The starting design is a 119-residue nanobody for which modelling finds no settled position on its target, ribosomal protein L7Ae from Lactobacillus iners.

Target sequence: MINRLNNKALNMLGLAQKAGKMVGGYDATNIAILNKKAILVFIASDISNNTREKVLFACQKNNINVCRQFSTAELSHIMGKNRKILAVTDSGFAKAIMKKINEGE

Starting nanobody: EVQLVESGGGLVQAGGSLRLFCAASGFTVRKYDMAWLRQAPGKRREWVALIQNDGRTSYAKSVKDRFTISRDNAKNTVSLQMNSLKPEDTAIYFCAKLRTVYDINNASWGQGTQVTVSS

Structure prediction before any mutation:
């Protein structure tokens, strides 16, 4: 069972999705990174090494925070479709989500 | 108190090799994602290599296949093997303990070790 802090972060991510403050998928996320719209990027823990490196490098170059804690299954459940990469585009949601994740440390 | 001490830097000719070490105290390196970063004069700190707590590694494109990150859980250390060094690898190299959300500006790191690659 995922611990309660991880569930709180996933719940907040779901709220961000319903509020229209997220983009999903590699191409949309990469566009959001380049346009400085992405605040927090999620990369599925089980994604391929090549794709992981590409997105991590893009986020580093653009000083964007990254979370790799959640699997493809967990991210896809939130998005309602198969997603391995997504970005939160609202600073308020991103800060709240990061706080929930870091409290689980 | 979390402390990270980098060592092993120095002057090396292009094409040469160098091995950096990071001694950690106050935490167990096995339990965390660990990284090497570097900062050249007048540039922002950039990510070089990552080793995740599960052992998976990731590298910046500029160092991939030349650098290898590894850890020694018994000695509580992380190392960076640097081969085929180029002048553009010249920088201060830092070891970092990462949080679950990778925030380069909020990571714990040491004072760094200078690597200088002459042409």
């Amino acid at each position: 069972m995922i611990n309660r802090l991880n569930n709180k972060a996933l719940n907040m991510l779901g709220l961000a999705q319903k509020a229209g403050k997220m983009v999903g998928g590699y191409d949309a996320t990469n566009i959001a990174i380049l346009n400085k719209k992405a605040i927090l990027v999620f990369i599925a823990s089980d994604i391929s090494n090549n794709t992981r490196e590409k997105v991590l490098f893009a986020c580093q170059k653009n000083n964007i925070n990254v979370c790799r804690q959640f699997s493809t299954a967990e991210l896809s459940h939130i998005m309602g479709k198969n997603r391995k990469i997504l970005a939160v585009t609202d600073s308020g949601f991103a800060k709240a989500i990061m706080k929930k994740i870091n409290e689980g440390e | 108190e979390v402390q990270l001490v980098e060592s092993g830097g120095g002057l090396v000719q292009a094409g040469g090799s160098l091995r950096l070490f990071c001694a950690a105290s106050g935490f167990t390196v096995r339990k965390y994602d660990m990284a090497w970063l570097r900062q050249a004069p007048g540039k922002r700190r950039e990510w070089v290599a990552l080793i995740q707590n599960d052992g998976r590694t990731s590298y910046a494109k500029s160092v991939k296949d030349r650098f290898t990150i590894s850890r020694d859980n018994a000695k509580n250390t992380v190392s960076l093997q640097m081969n085929s060094l180029k002048p553009e690898d010249t920088a201060i190299y830092f070891c970092a303990k990462l949080r679950t959300v990778y925030d380069i500006n909020n990571a714990s790191w040491g004072q760094g070790t200078q690597v200088t690659v002459s042409s």

All structures and outcomes here are computed predictions, not laboratory measurements. Residues are numbered sequentially along each chain, rather than by an antibody scheme. Each step alters the best design so far and is compared with it.

Step 1 combines Q52E in CDR2 with V101G in CDR3, and predicted binding is about the same. One swap adds a negative charge and the other removes a small hydrophobic side chain, but neither design is placed reliably enough to compare contacts. The starting design stays.

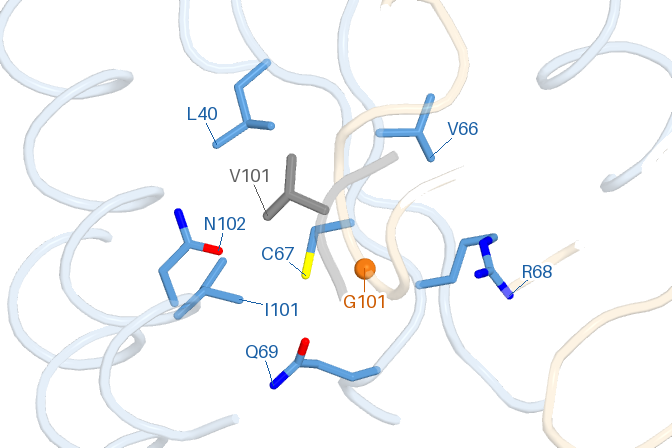
V101G, with the old side chain in gray, the new residue in orange and target residues, including Cys67 and Ile101, in blue. The close-ups each come from a single predicted structure, whose polar contacts are dashed; the text counts only contacts that most of the models share.

Step 2 makes two CDR3 swaps, R99N and I104L, and the result is expected to be a stronger binder. The nanobody now has a defined position, although its Asn99 makes no consistent contact and its Leu104 only grazes target Gln60. These contacts do little to explain the gain, and neither swap can be credited alone. Both are carried forward.

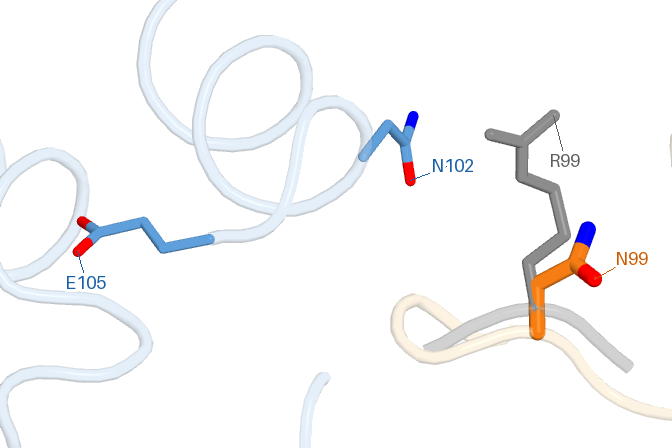
R99N, shown with target Asn102 and Glu105.

In step 3, R56I in CDR2 gives what is expected to be a much weaker binder. Binder Arg56 hydrogen bonds to the backbone of target Ser45 and Ile47, despite lying near the like charges of target Arg52 and Arg68. An isoleucine side chain cannot donate such bonds, which may be why the variant has no dependable placement.

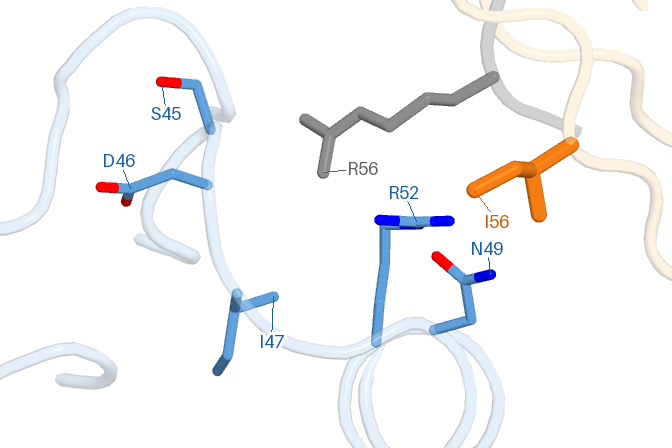
R56I, shown with target Ser45, Ile47 and Arg52.

Step 4 pairs R56Q with V101N, and much weaker binding is again predicted. The binder's Arg56 becomes a shorter, neutral residue, while its Val101, which rests against target Asn65, Met98 and Ile101, turns polar. Either change could account for the complex becoming uncertain.

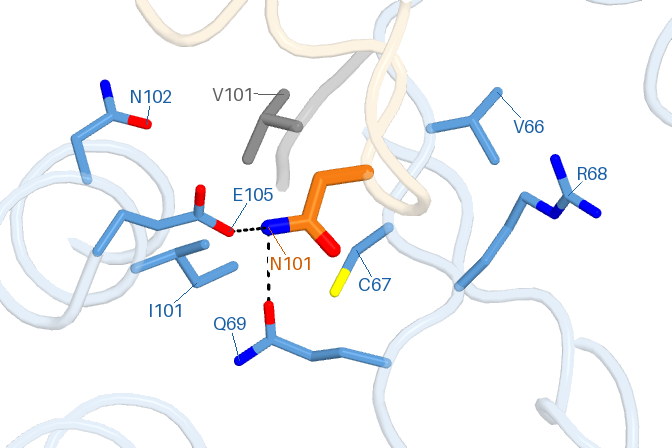
V101N, shown with target Cys67, Ile101 and Asn102.

With R56Y alone in step 5, the nanobody is expected to be a much weaker binder, and its position is unresolved. Tyrosine is large and can donate a hydrogen bond, but apparently cannot replace the flexible reach and multiple donors that arginine offers the target backbone.

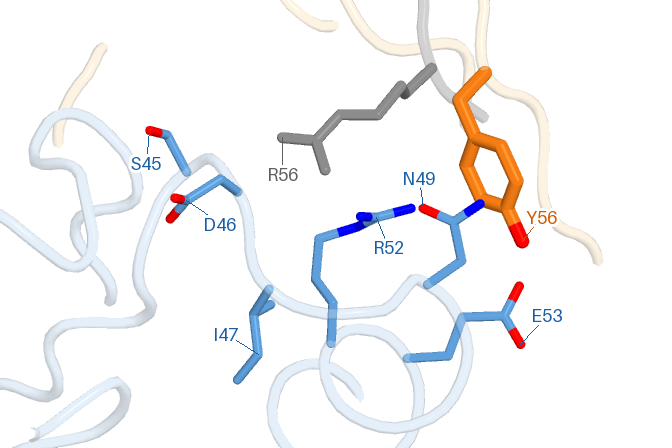
R56Y, shown with target Ser45, Ile47 and Asn49.

Step 6 introduces Y59H in CDR2 and Y102H in CDR3, for a large predicted loss in binding. Binder Tyr59 bonds through its backbone to target Glu53. Binder Tyr102 lies against target Leu56, Val66 and Arg68, pairs its backbone with that of Val66 and hydrogen bonds to Arg68. With both histidines present no clear arrangement emerges, and this step cannot separate their effects.

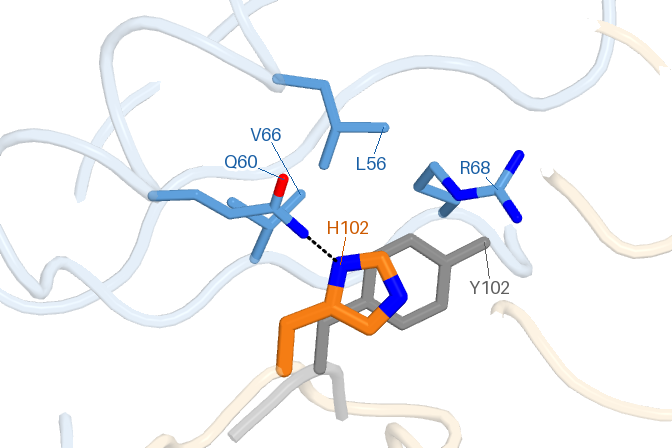
Y102H, shown with target Leu56, Gln60, Val66 and Arg68.

The step 7 variant, T100E in CDR3, is expected to be a much weaker binder. Binder Thr100 sits against target Gln69 and Ile101, whereas the glutamate variant cannot be placed with confidence. A negative charge may be unwelcome near the target's acidic terminal residue, Glu105.

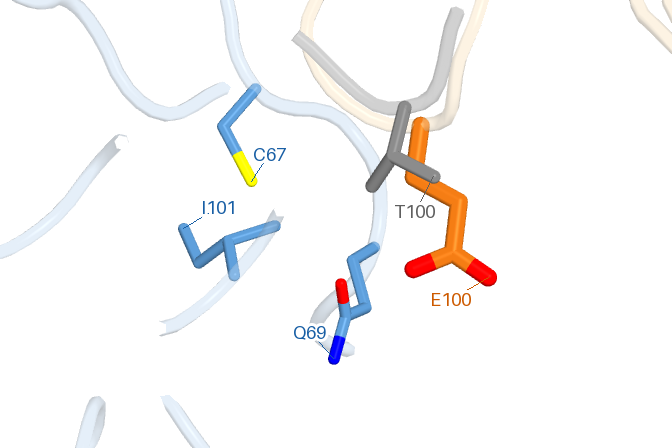
T100E, shown with target Cys67, Gln69 and Ile101.

Step 8 takes Y102H on its own, and predicted binding is much weaker. This swap is therefore enough to unsettle the modelled complex without Y59H. The smaller, more polar ring probably covers target Leu56 and Val66 less well than tyrosine does.

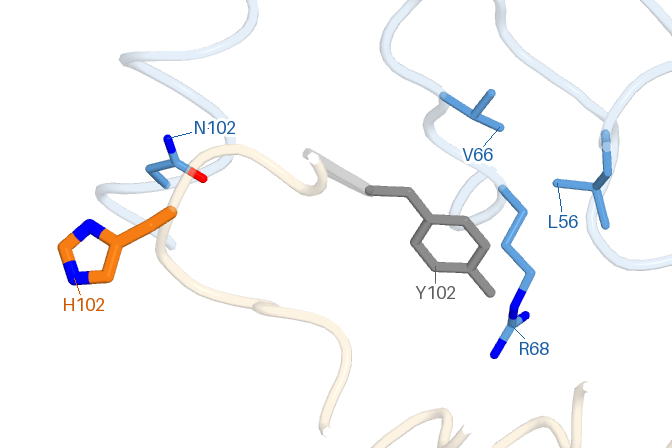
Y102H, overlaid on the earlier design's pose, with target Leu56, Val66 and Arg68.

In step 9, D33Y in CDR1 is expected to make a much weaker binder. Binder Asp33 forms a salt bridge with target Arg68. Tyrosine removes the charge and adds bulk, either of which could explain why the variant lacks a defined position.

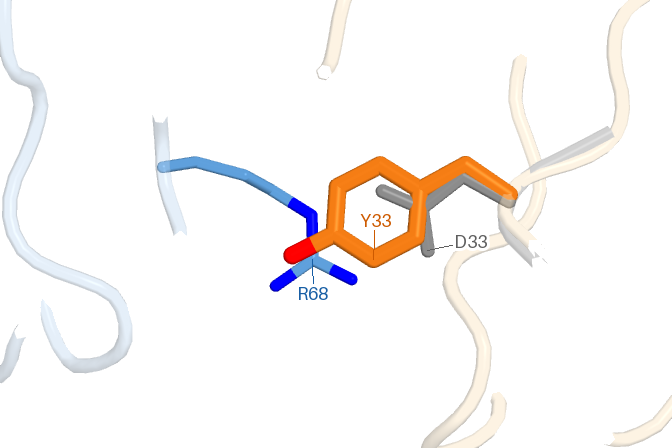
D33Y, overlaid on the earlier design's pose, with target Arg68.

Step 10 changes two CDR2 neighbours, S58D and Y59F, and predicted binding falls sharply, leaving the placement uncertain. Binder Ser58 hydrogen bonds to target Arg52 and touches target Glu53, which could repel an aspartate. Phenylalanine could in principle keep the backbone bond made by binder Tyr59, but a cost from losing the hydroxyl cannot be excluded.

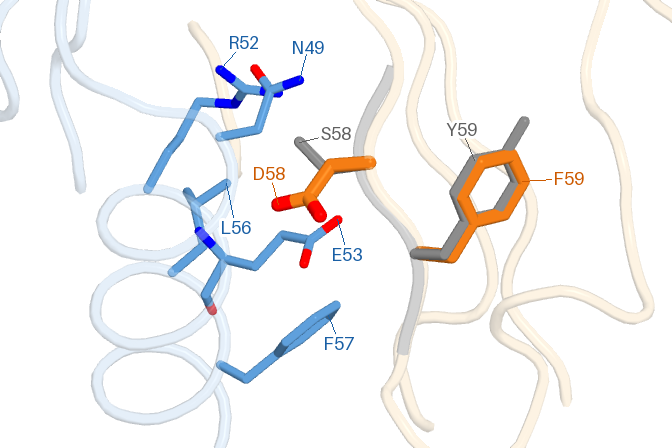
S58D and Y59F, overlaid on the earlier design's pose, with target Arg52, Glu53 and Phe57.

Step 11 applies Q52E alone, giving what is expected to be a stronger binder. Binder Gln52 touches target Arg52 and Arg68 and hydrogen bonds to the former; glutamate, similar in shape but charged, forms salt bridges with both. That appears to outweigh the loss of the links from binder Asp33 and Tyr102 to target Arg68, and from binder Arg56 to target Ile47. The same swap brought no gain in step 1, where it accompanied V101G in a different background. Here it is kept.

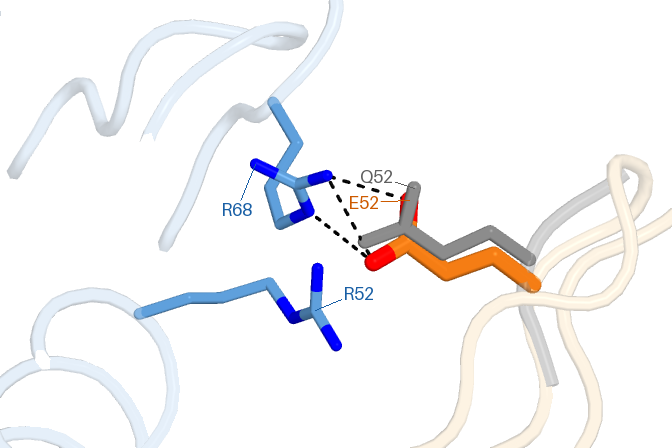
Q52E, shown with target Arg52 and Arg68.

With S58N in step 12, the design is expected to be a weaker binder. Asparagine still touches target Glu53 but lacks serine's hydrogen bond to target Arg52. Binder Tyr59 also loses its backbone bond to Glu53, and binder Ala60 its contact with target Phe57, suggesting that the larger side chain displaces this stretch.

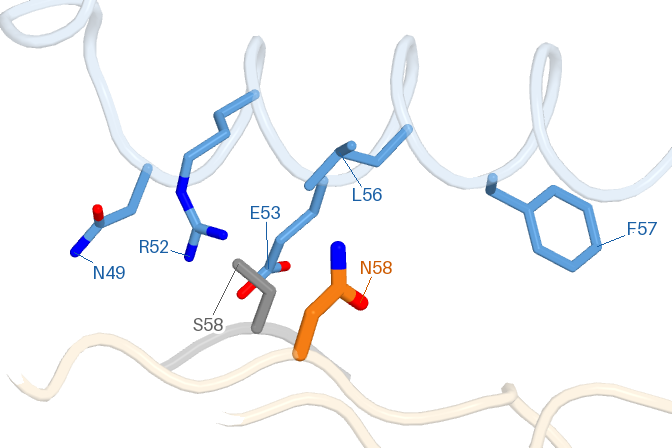
S58N, shown with target Arg52, Glu53 and Phe57.

Step 13 brings V101I and N105D into CDR3, and the variant is expected to bind about as well as the best design so far. Isoleucine keeps valine's contacts and also lies against target Leu40 and Cys67, while binder residue 105 only brushes target Asn63 in either form. The broader packing yields no net gain in this pairing, and neither swap is kept.

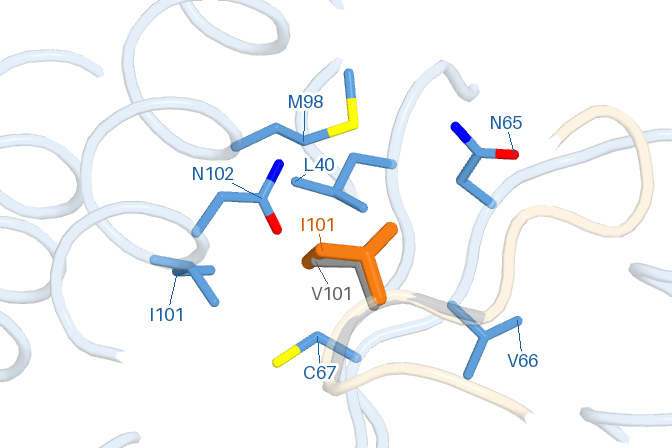
V101I, shown with target Leu40, Cys67, Met98 and Ile101.

Step 14, E52N, is expected to produce a much weaker binder. The shorter, neutral side chain gives up the salt bridges to target Arg52 and Arg68 and merely rests against the latter. The bonds lost in step 11 return but evidently do not compensate, which supports the value of a negative charge at this position.

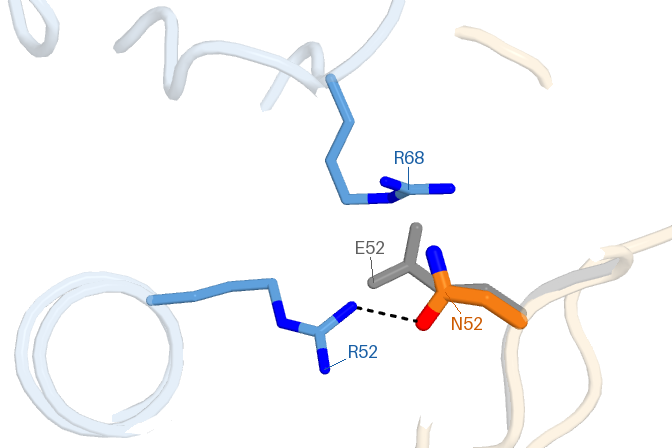
E52N, shown with target Arg52 and Arg68.

Step 15 couples Y102W with D103G, and weaker binding is predicted. Tryptophan retains the backbone pairing with target Val66 and the contacts with target Leu56 and Arg68, but leans on Gln60 instead of Val66. Glycine scarcely reaches target Asn65, against which binder Asp103 sits. Binder Asp33 regains its salt bridge, while binder Tyr59 loses its bond to target Glu53. The larger ring, a more flexible loop or both may be responsible.

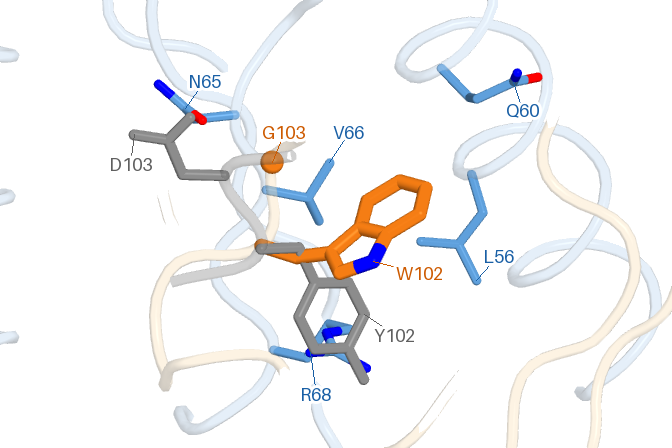
Y102W and D103G, shown with target Leu56, Gln60, Asn65 and Val66.

Step 16 combines T100R and D103N, and the result is expected to be a much stronger binder. Binder Arg100 keeps threonine's contacts with target Gln69 and Ile101, hydrogen bonds to the backbone of target Gly104, and meets target Glu105 through both packing and a bond from its own backbone. Binder Asn103 exchanges contact with target Asn65 for hydrogen bonds to the side chain and backbone of target Asn63.

Elsewhere, binder Asp33 recovers its salt bridge and framework Trp47 gains contact with target Glu53 and a backbone bond to target Gln60, although some packing is lost. The new polar contacts plausibly secure CDR3, but the share of each swap is unknown. Both are carried forward.

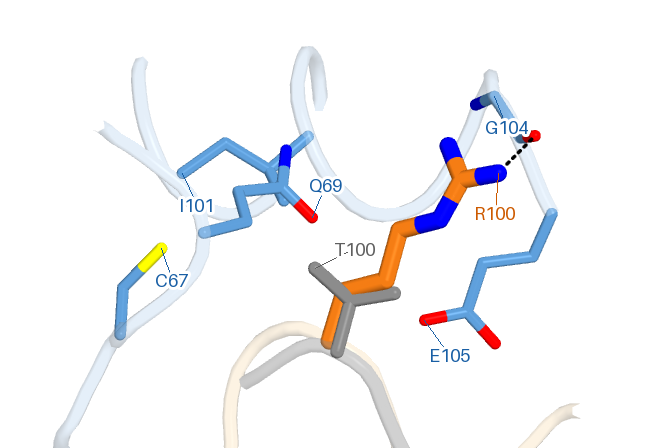
T100R, shown with target Gln69, Ile101, Gly104 and Glu105.

In step 17, Y102L leaves what is expected to be a much weaker binder. Leucine maintains the packing and backbone pairing with target Val66 but does not reach target Leu56. Binder Val101 shifts from target Cys67 toward Asn65 and Asn102, and binder Asn103 loses its bond to the backbone of target Asn63. Together with the histidine variant, this suggests that the site depends on tyrosine's size and shape.

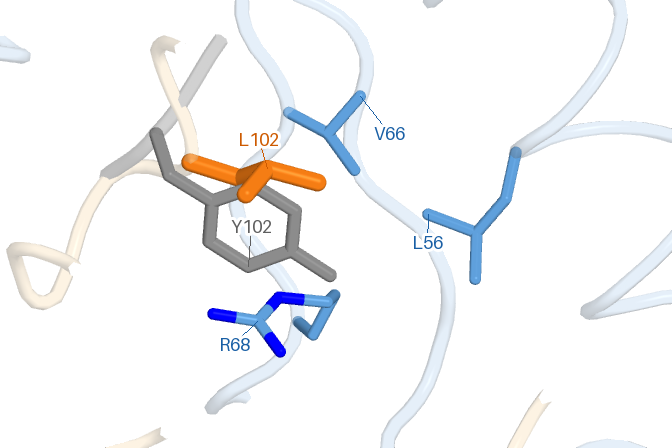
Y102L, shown with target Leu56, Val66 and Arg68.

Step 18 places L50K and Y59R in CDR2, and predicted binding is much weaker. Binder Leu50 lightly touches target Leu56, whereas lysine brings a positive charge close to target Arg52 and Arg68. Binder Arg59 only skims target Glu53, without tyrosine's backbone bond, and framework Arg45 and Trp47 lose their bonds to target Gln60. Charge repulsion is a likely contributor, though the swaps are not tested separately.

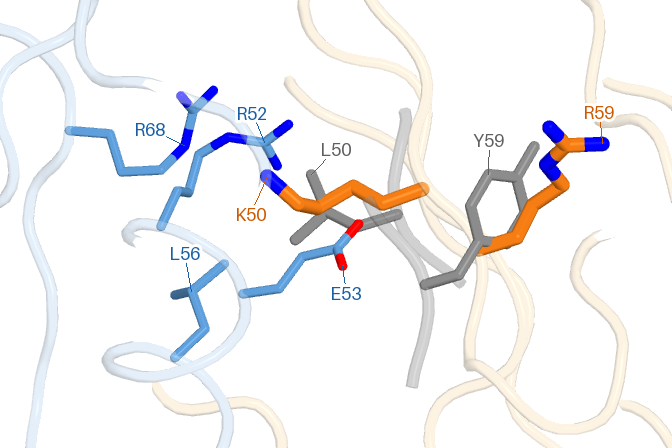
L50K and Y59R, shown with target Arg52, Glu53, Leu56 and Arg68.

The best design overall is that of step 16, carrying Q52E, R99N, T100R, D103N and I104L. It has a confidently modelled interface and is expected to be a much stronger binder than the starting design.

Final nanobody: EVQLVESGGGLVQAGGSLRLFCAASGFTVRKYDMAWLRQAPGKRREWVALIENDGRTSYAKSVKDRFTISRDNAKNTVSLQMNSLKPEDTAIYFCAKLNRVYNLNNASWGQGTQVTVSS

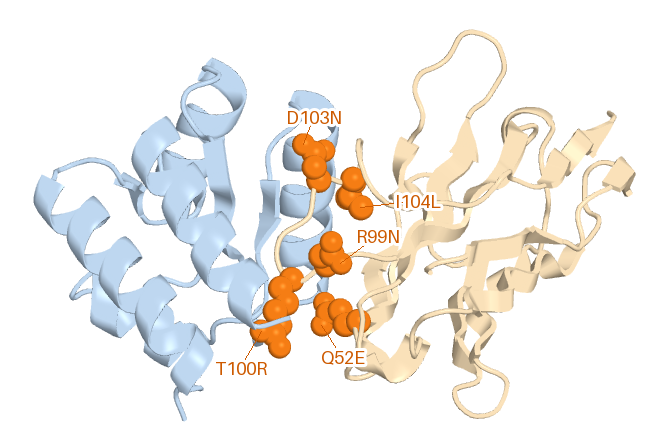
The final complex, with the target in pale blue, the binder in pale orange and side chains that differ from the start as orange spheres.

Against this target, the predictions favor a binder that meets the basic pair Arg52 and Arg68 with acidic side chains, namely glutamate at binder position 52 and aspartate at 33. Beside these, they favor arginine at 56 to reach the backbone of target Ser45 and Ile47, and a small serine at 58 to bond with target Arg52. Binder Tyr59 and framework Lys64 engage target Glu53, while framework Trp47 lies against the same helix.

In CDR3, the preferred pattern is a hydrophobic centre with polar flanks. Valine at 101, or possibly isoleucine, meets target Met98 and Ile101, and tyrosine at 102 covers target Leu56 while pairing with the backbone of Val66. Arginine at 100 and asparagine at 103, favored as a pair, reach the end of the target chain and target Asn63. Asparagine at 99 and leucine at 104 are likewise supported only together.

The predictions argue against removing the binder's acids at 33 or 52, replacing its Arg56 or Tyr102, enlarging its Ser58, or placing glutamate at 100. Less certainly, because the evidence comes from paired swaps, they also disfavor a polar residue at 101 and a positive charge at 50, next to the target's arginines.